Side-chain swaps in an antibody Fv modelled against a YbaB/EbfC protein

The starting design was an antibody Fv that sat across a loop and a neighbouring helix of its target, a YbaB/EbfC DNA-binding family protein from Kibdelosporangium. Nothing was measured in the laboratory: all structures and outcomes were computed predictions.

Target sequence: MSPSLDDLAALHRRVAEISVSVTAPRKIVTVTVGQHGQITDLQFPSSAYLGLTPADLATTVMRTLRQAQAQARERVATLLAPVVPPHFDLTGPLPVETDEPDESGIFRKLIS

Starting design: VH: EVQLVESGGGLVQPGGSLRLSCAASGFDISVHFMHWVRQAPGKGLEWVASIRPVFDLISYADSVKGRFTISADTSKNTAYLQMNSLRAEDTAVYYCARETLNGFAYWGQGTLVTVSS VL: DIQMTQSPSSLSASVGDRVTITCRASQSIDTWLAWYQQKPGKAPKLLIYSASTLQSGVPSRFSGSRSGTDFTLTISSLQPEDFATYYCQQIQEPPTTFGQGTKVEIK

Predicted starting complex, target first:
């Protein structure tokens, strides 16, 4: 069954609302990202980070960020799966429109 | 090159004591979580204890708490496991491992501890 | 404490077979799970970290996945050198507990 324009608009809003938080082991850092993998928050939930060197802390932040981005990509792919042609790959890097603040580039591809 | 070499294993009677050493090279143990993991003959891996010498961050498995003491001498780049009040169930190969941010990427080859009458 | 329930405890398979090993965590560990391979008389070797990321130097036939608290290690085409025991480990918090292991035997 083909999705309606109202269905696609509702889906676009749900994707735009995606927010993924990942907390590193030992609760060192929590990183939150949106639907494009953009950082929306970075928190140190306790003083645990004081047990790391600056280099290890930076690495921990970066690995936590990459995990959050991967989970956001997966959540976007899951939401879009029902309306996507069978061979369209949603698990890879998302196409990003340079002037778009959200996932509208993906939706343009879907309705074209 | 990262290397970990365990030593100090041997045969000991129940109730006895033994000190294991994990000599590290190729990195500074002071800023890493160092772990002891043991494996009884024919059995699985059991985590025993960990230390990060900076800030002296120490944890133990319940099965060894109060009997084993993990420590480090950063000037010798060596971690230790003092094992007291040894029991037959402590018989195992004892591995030293270095935690990386991804998991235990570096392991020694192990030292055998046998607790037997 | 977080318990890791690993299954099966052993399996036999032929070269070329697809092999699947599972671990279940008793509570959420996010993606902070590692998989290890251990051959007789050797120390464990890290295969996969963060549930699905392949350690450097590990063949691409190994893969990992997560669904909630269920984690899976897959060997897509078993090779003779894959005869070993496999362990999962949660690394979210101490005690950083291991699963009981899965012995993979080659027919």
């Amino acid at each position: 069954m083909s999705p309606s324009l109202d269905d696609l608009a509702a889906l676009h809003r749900r994707v735009a609302e995606i927010s993924v938080s990942v907390t590193a082991p030992r609760k060192i850092v929590t990183v939150t990202v949106g639907q494009h993998g953009q950082i929306t928050d970075l928190q140190f939930p306790s003083s645990a980070y004081l047990g790391l060197t600056p280099a290890d802390l930076a690495t921990t932040v970066m690995r936590t960020l990459r995990q959050a981005q991967a989970q956001a990509r997966e959540r976007v792919a899951t939401l879009l799966a029902p309306v996507v042609p069978p061979h369209f790959d949603l698990t890879g890097p998302l196409p990003v429109e340079t002037d778009e603040p959200d996932e509208s580039g993906i939706f343009r591809k879907l309705i074209s | 090159e990262v290397q970990l070499v365990e030593s100090g294993g041997g045969l000991v009677q129940p109730g006895g004591s033994l000190r294991l050493s994990c000599a590290a090279s190729g990195f500074d143990i002071s800023v890493h979580f160092m772990h002891w993991v043991r494996q009884a003959p024919g059995k699985g891996l059991e985590w025993v204890a960990s230390i990060r010498p900076v800030f002296d961050l120490i944890s133990y498995a319940d099965s060894v708490k109060g009997r084993f003491t993990i420590s480090a001498d950063t000037s010798k780049n060596t971690a230790y496991l003092q094992m007291n009040s040894l029991r037959a169930e402590d018989t195992a190969v004892y591995y030293c491992a270095r935690e990386t941010l991804n998991g235990f990427a570096y392991w020694g080859q192990g030292t055998l501890v046998t607790v037997s009458s | 404490d977080i318990q890791m329930t690993q299954s099966p405890s052993s399996l036999s398979a032929s070269v070329g077979d697809r092999v699947t090993i599972t671990c279940r965590a008793s509570q959420s560990i996010d993606t902070w799970l590692a998989w290890y391979q251990q051959k007789p008389g050797k120390a464990p070797k890290l295969l996969i970290y963060s549930a699905s990321t392949l350690q450097s130097g590990v063949p691409s036939r190994f893969s990992g996945s997560r669904s909630g608290t269920d984690f899976t290690l897959t060997i897509s085409s078993l090779q003779p050198e894959d005869f070993a025991t496999y362990y999962c480990q949660q690394i979210q918090e101490p005690p950083t507990t291991f699963g009981q292991g899965t012995k993979v035997e080659i027919k």

With each chain numbered sequentially, the interface centred on target Thr23 to Arg26 and the helix from target Asp56 to Gln71. Light Trp32 lay between the two, while heavy Phe33, heavy Glu99 and light Gln92 gathered around target Arg26. Heavy Leu101, heavy Asn102, light Thr31 and light Asp30 lined the helix, and heavy Arg52 and Phe55 reached another loop at target Gly51.

For the mutant carrying heavy Leu101Lys, predicted association with the target was strongly disfavored relative to the starting parent. The leucine, in CDR-H3, had rested against target Asp56 and Thr59, whereas the mutant could not be placed reliably. A flexible, charged side chain was apparently a poor substitute for compact hydrophobic packing, even beside an aspartate.

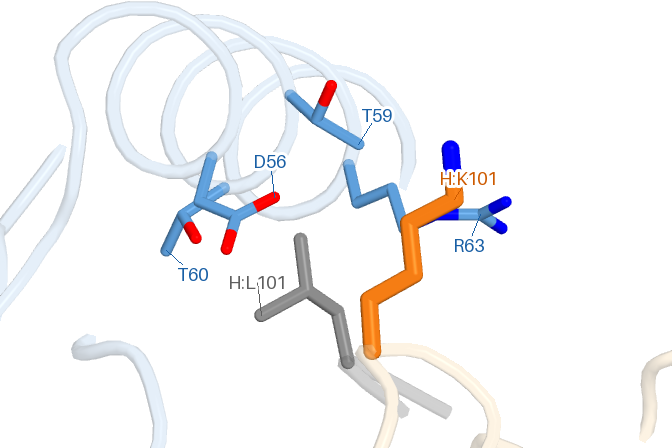
Heavy Leu101Lys laid onto the parent's pose near target Asp56, Thr59, Thr60 and Arg63, with the old side chain gray, the new one orange and target residues blue. Throughout, dashed lines are the polar contacts of just the one model drawn; only those that persist from model to model count as bonds in the text.

Light Trp32Gln sent predicted binding sharply downward. This CDR-L1 tryptophan had hydrogen-bonded to the backbone of target Thr23 and covered target Ala24, Pro25 and Gln67. No dependable pose emerged with glutamine, which can donate a hydrogen bond but presumably could not replace the broad face of the indole.

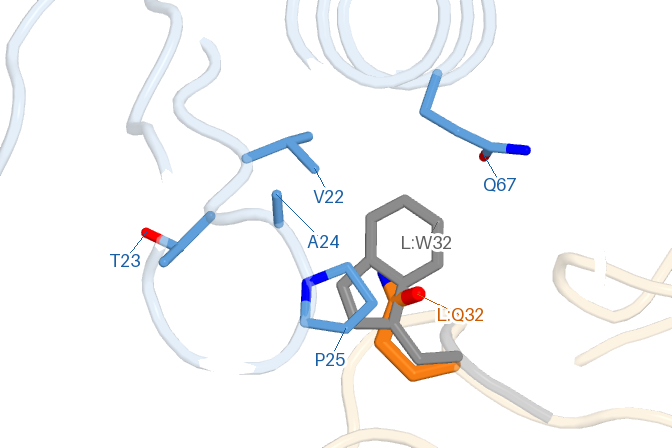
Light Trp32Gln laid onto the parent's pose, with target Val22 to Pro25 and Gln67.

Modelling suggested that, upon heavy Phe55Asn and light Asp30Asn, the binder gained affinity. Heavy Phe55 had leaned on target Leu50 and Gly51, and its replacement made no lasting contact. Light Asn30 kept the aspartate's hydrogen bond to target Gln71. Neither the ring nor the charge seemed essential, although the contacts did not explain the gain or show which swap produced it. This mutant became the parent.

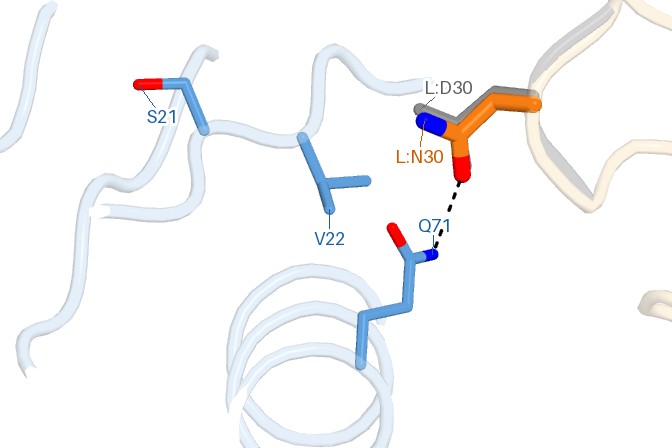
Light Asp30Asn near target Ser21, Val22 and Gln71, with the old binder laid onto the new pose.

With light Trp32Phe and light Ser50Asn, association was predicted to be less favorable than in the parent. Phenylalanine still met target Val22, Ala24, Pro25 and Gln67 but could not hydrogen-bond to the target Thr23 backbone, which bonded to light Gln92 instead. Light Ser50 had grazed target Arg63 and Gln67, and asparagine grazed only the latter. Loss of the indole was a plausible cause, though the swaps were not separated.

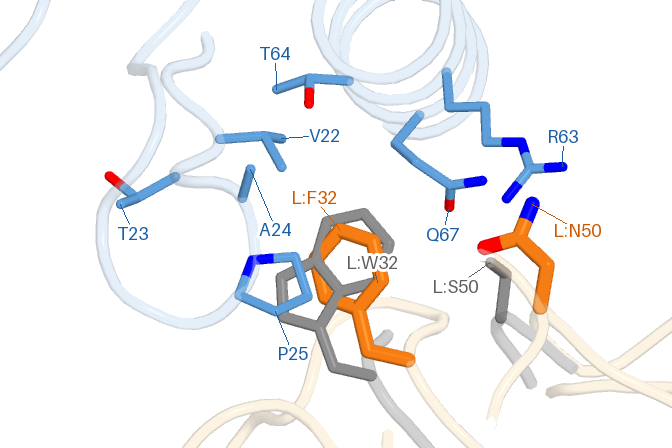
Light Trp32Phe and Ser50Asn with target Val22 to Pro25, Arg63 and Gln67.

Pairing heavy Arg52Leu with heavy Leu101Asn lowered computed binding. Heavy Leu52 touched target Ala48 and Gly51 but lacked the arginine's hydrogen bond to the Gly51 backbone. Heavy Leu101 had packed against target Thr59 and bonded through its backbone to target Arg63; asparagine exchanged both for a hydrogen bond to target Thr60. Either trade could have been responsible.

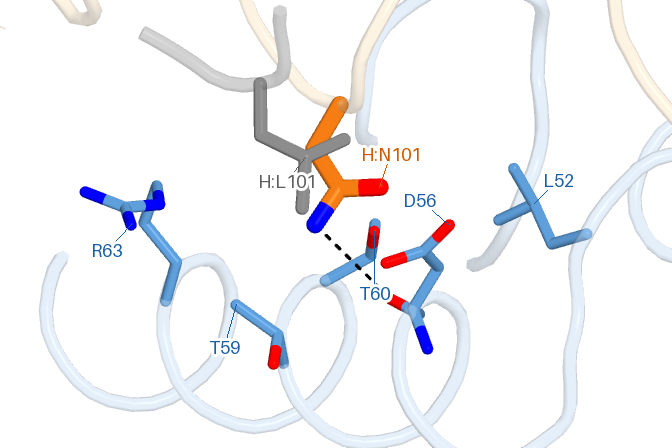
Heavy Leu101Asn among target Leu52, Asp56, Thr59, Thr60 and Arg63.

Upon light Gln92Glu, the binder was predicted to lose affinity. Both residues made the same backbone-to-backbone hydrogen bond with target Arg26, so the contacts offered no explanation. One possibility was the cost of drawing a carboxylate partly out of water without giving it a salt bridge.

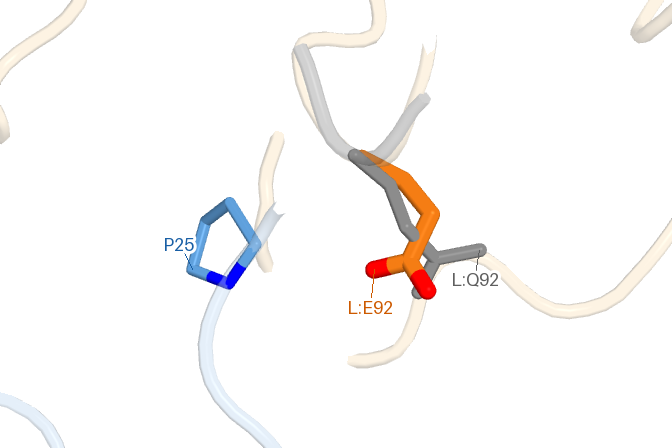
Light Gln92Glu beside target Pro25.

For the mutant combining heavy Leu101Asp and light Thr31Asn, modelled association was disfavored. Aspartate preserved the backbone bond to target Arg63 but gave up the packing on target Thr59. Light Asn31 bonded to target Gln67 as threonine had, while light Asn30 lost its bond to target Gln71. A new salt bridge from heavy Arg52 to target Asp56 apparently did not compensate, and neither swap could be blamed alone.

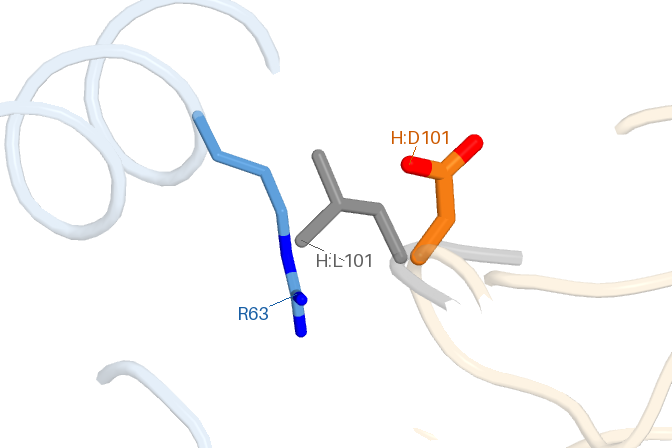
Heavy Leu101Asp near target Arg63, with the old binder laid onto the new pose.

Light Ile91Tyr moved predicted binding upward. Isoleucine, in CDR-L3, had only brushed target Pro25, whereas tyrosine settled against it. Aromatic faces pair well with proline rings, which probably accounted for the gain. Nearby, light Trp32 shifted its packing from target Thr23 and Gln67 to Arg63, and heavy Leu101 picked up target Asp56. The swap was carried forward.

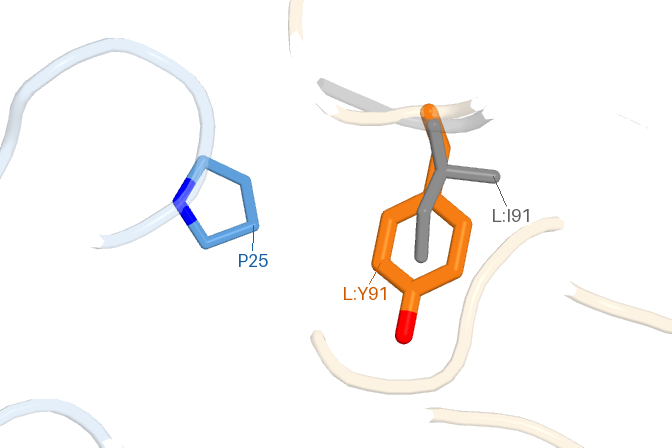
Light Ile91Tyr beside target Pro25.

Modelling indicated that light Thr31Leu cost the binder a great deal of affinity. Threonine had both packed against and hydrogen-bonded to target Gln67, and leucine kept only the packing. The missing bond need not have been the cause, since a longer side chain that branches farther from the backbone may simply have fitted poorly against the helix.

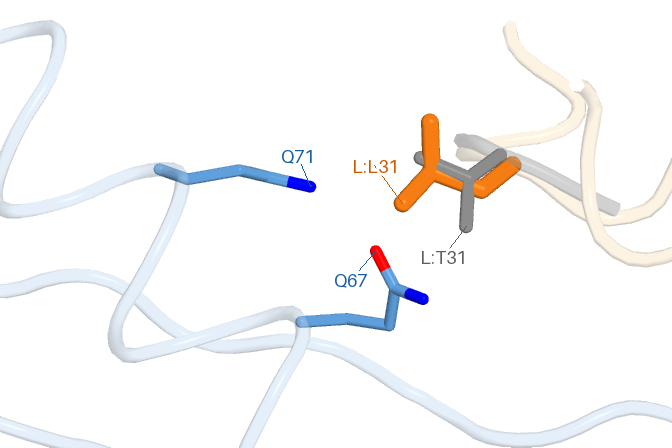
Light Thr31Leu with target Gln67 and Gln71.

With light Trp32Tyr, predicted association was far less favorable than in the parent. Tyrosine stayed on target Ala24 and Pro25 but lost the target Thr23 backbone bond and Arg63 contact. It instead packed against and bonded to target Gln67, which light Thr31 no longer packed against. Together with the glutamine and phenylalanine mutants, this suggested that the site depended on both the indole's shape and the placement of its NH.

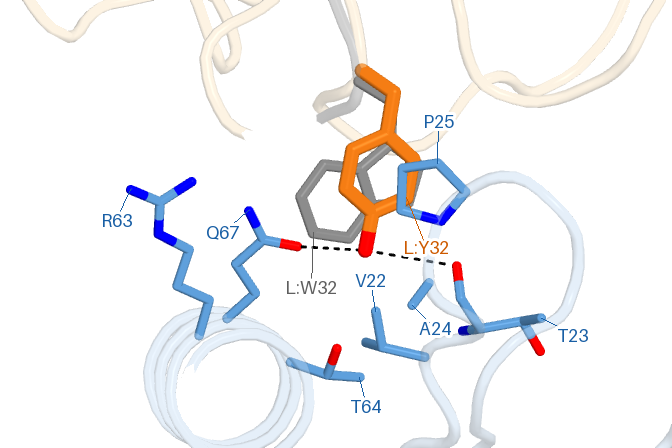
Light Trp32Tyr with target Val22 to Pro25, Arg63 and Gln67.

Heavy Phe33Tyr together with heavy Glu99Ser drove computed binding steeply down. Both original residues had pressed against target Arg26, the glutamate also forming a salt bridge, and the mutant yielded no trustworthy pose. Removing the arginine's countercharge was a likely cause, but the added tyrosine hydroxyl could not be excluded.

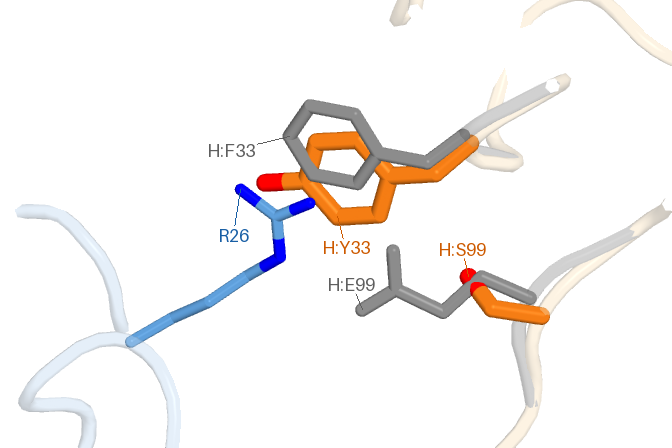
Heavy Phe33Tyr and Glu99Ser laid onto the parent's pose around target Arg26.

Upon heavy Asn102His, the modelled binder lost affinity. Histidine retained the asparagine's hydrogen bond to target Arg63 and added packing against it, so no missing contact explained the decline. A bulkier ring may have been harder to accommodate there than a small amide.

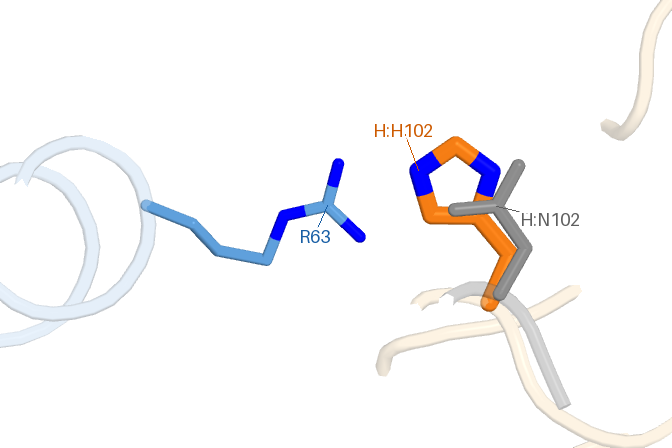
Heavy Asn102His beside target Arg63.

For the mutant carrying light Tyr91Trp, association was predicted to be strongly disfavored. Tyrosine had lain against target Pro25, but with tryptophan the complex could not be modelled with confidence. Since isoleucine had scarcely reached the proline, the space seemed to suit a single ring and to be too tight for a fused pair.

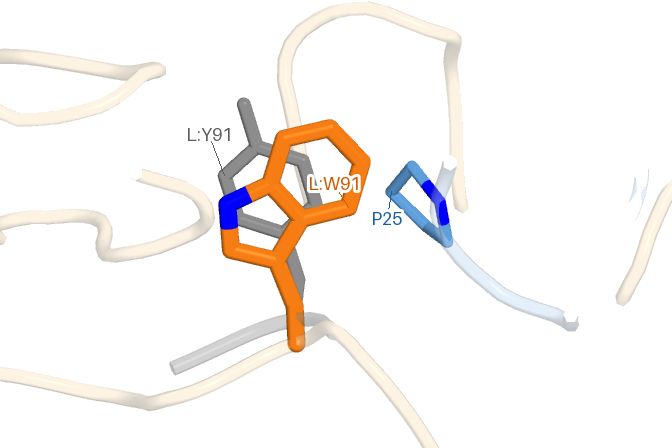
Light Tyr91Trp laid onto the parent's pose beside target Pro25.

The framework swap light Tyr49Lys shifted predicted binding downward. Tyrosine had supported target Arg63, whereas lysine found no stable contact. Heavy Asn102 gained packing on that arginine and light Trp32 on target Gln67, but these probably did not offset losing an aromatic surface and placing a positive charge near another.

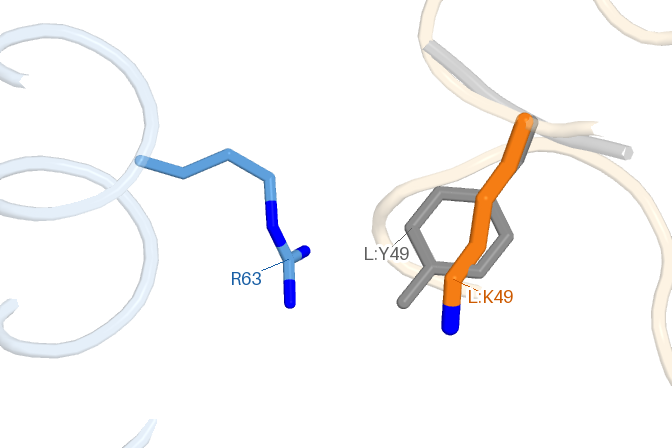
Light Tyr49Lys beside target Arg63.

Modelling suggested that light Thr96Leu weakened affinity. Threonine had made no persistent contact with the target, and leucine only skimmed target Arg26. So marginal a contact did not explain the loss, although the larger, nonpolar residue might have disturbed the arginine's surroundings.

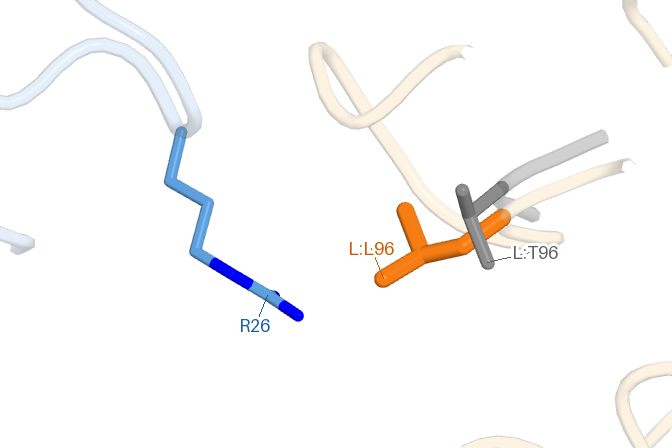
Light Thr96Leu beside target Arg26.

With heavy Glu99Asp, computed association fell far below that of the parent. Aspartate kept the charge but, one methylene shorter, hardly reached target Arg26, losing both the salt bridge and the packing. Heavy Leu101 also left target Asp56 and Thr59, while heavy Val31 and Arg52 gained contacts around target Ala48 to Gly51. The glutamate's reach thus appeared to help seat CDR-H3.

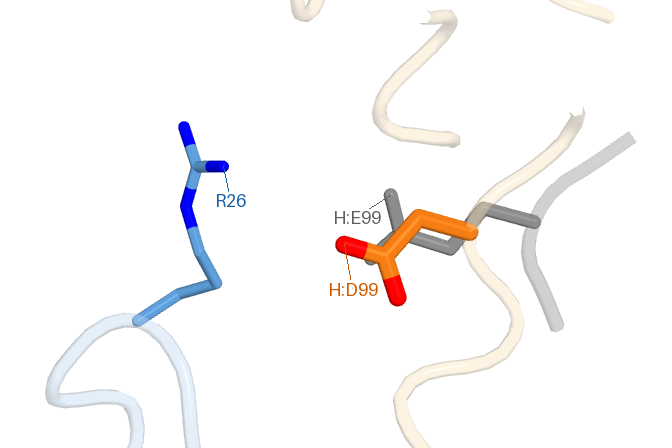
Heavy Glu99Asp beside target Arg26.

Light Thr31Val raised predicted binding, and this mutant became the parent. Valine gave up the hydrogen bond to target Gln67 but still packed against it. Leucine had done the same and fared far worse, so the difference probably lay in shape: valine, like threonine, is small and branched at the beta carbon. The hydroxyl appeared dispensable when that outline was preserved.

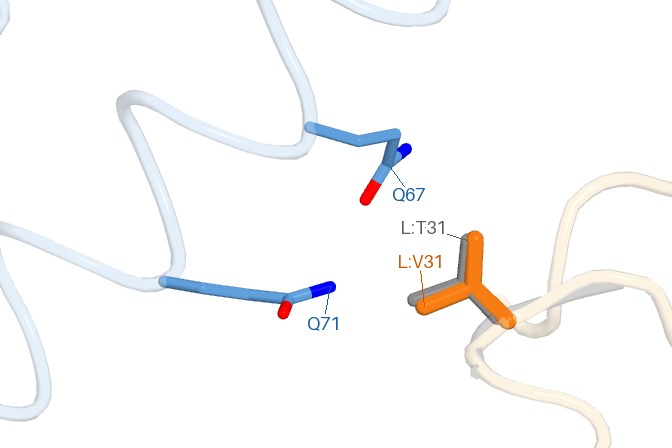
Light Thr31Val with target Gln67 and Gln71.

Upon heavy Asn102Tyr, the binder was predicted to lose affinity. Tyrosine replaced the hydrogen bond to target Arg63 with packing, and light Trp32 lost its own contact with that arginine. As with histidine, a ring seemed to crowd a site better served by asparagine.

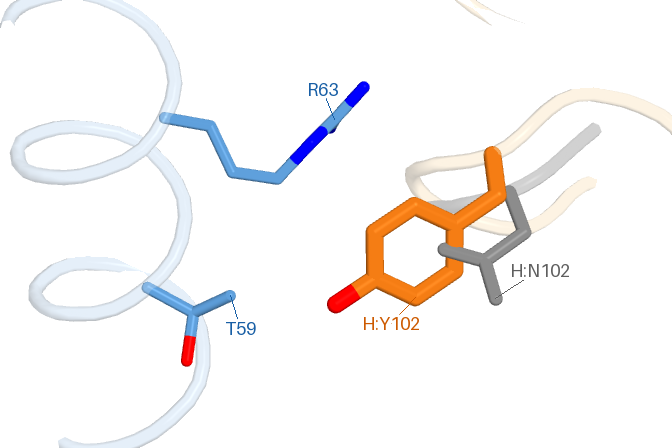
Heavy Asn102Tyr with target Thr59 and Arg63.

The best design overall carried heavy Phe55Asn and light Asp30Asn, Thr31Val and Ile91Tyr. It was predicted to bind far better than the starting design, and its interface was modelled with confidence.

Final design: VH: EVQLVESGGGLVQPGGSLRLSCAASGFDISVHFMHWVRQAPGKGLEWVASIRPVNDLISYADSVKGRFTISADTSKNTAYLQMNSLRAEDTAVYYCARETLNGFAYWGQGTLVTVSS VL: DIQMTQSPSSLSASVGDRVTITCRASQSINVWLAWYQQKPGKAPKLLIYSASTLQSGVPSRFSGSRSGTDFTLTISSLQPEDFATYYCQQYQEPPTTFGQGTKVEIK

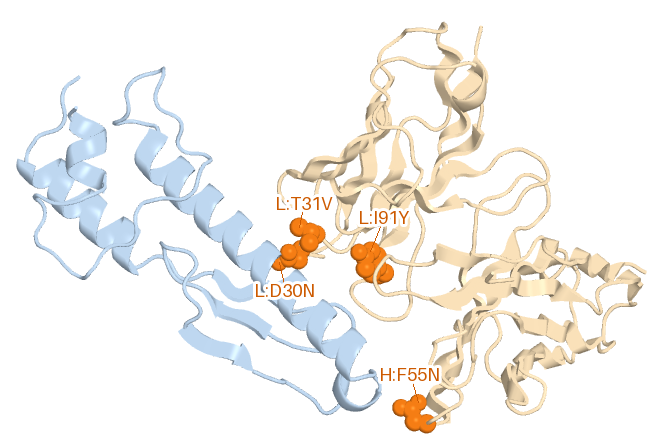
The whole final complex, with the target pale blue, the binder pale orange and side chains that differ from the start as orange spheres.

At the target loop, the predictions favored tryptophan at light 32, bonding to the target Thr23 backbone and covering Ala24 and Pro25, with tyrosine at light 91 against the same proline. Target Arg26 was best served by the full reach of glutamate at heavy 99, accompanied by heavy Phe33 and a backbone bond from uncharged light Gln92.

Along the helix, they favored hydrophobic leucine at heavy 101 against target Asp56 and Thr59, a small amide at heavy 102 and tyrosine at light 49 around target Arg63, and compact valine at light 31 against target Gln67. Asparagines at light 30, bonded to target Gln71, and at heavy 55 were supported only as a pair. The predictions argued against replacing the indole, shortening the glutamate, making heavy 101 polar, introducing charge at light 49 or 92, and exceeding the favored side-chain size at light 31, 91 or 96 or heavy 102.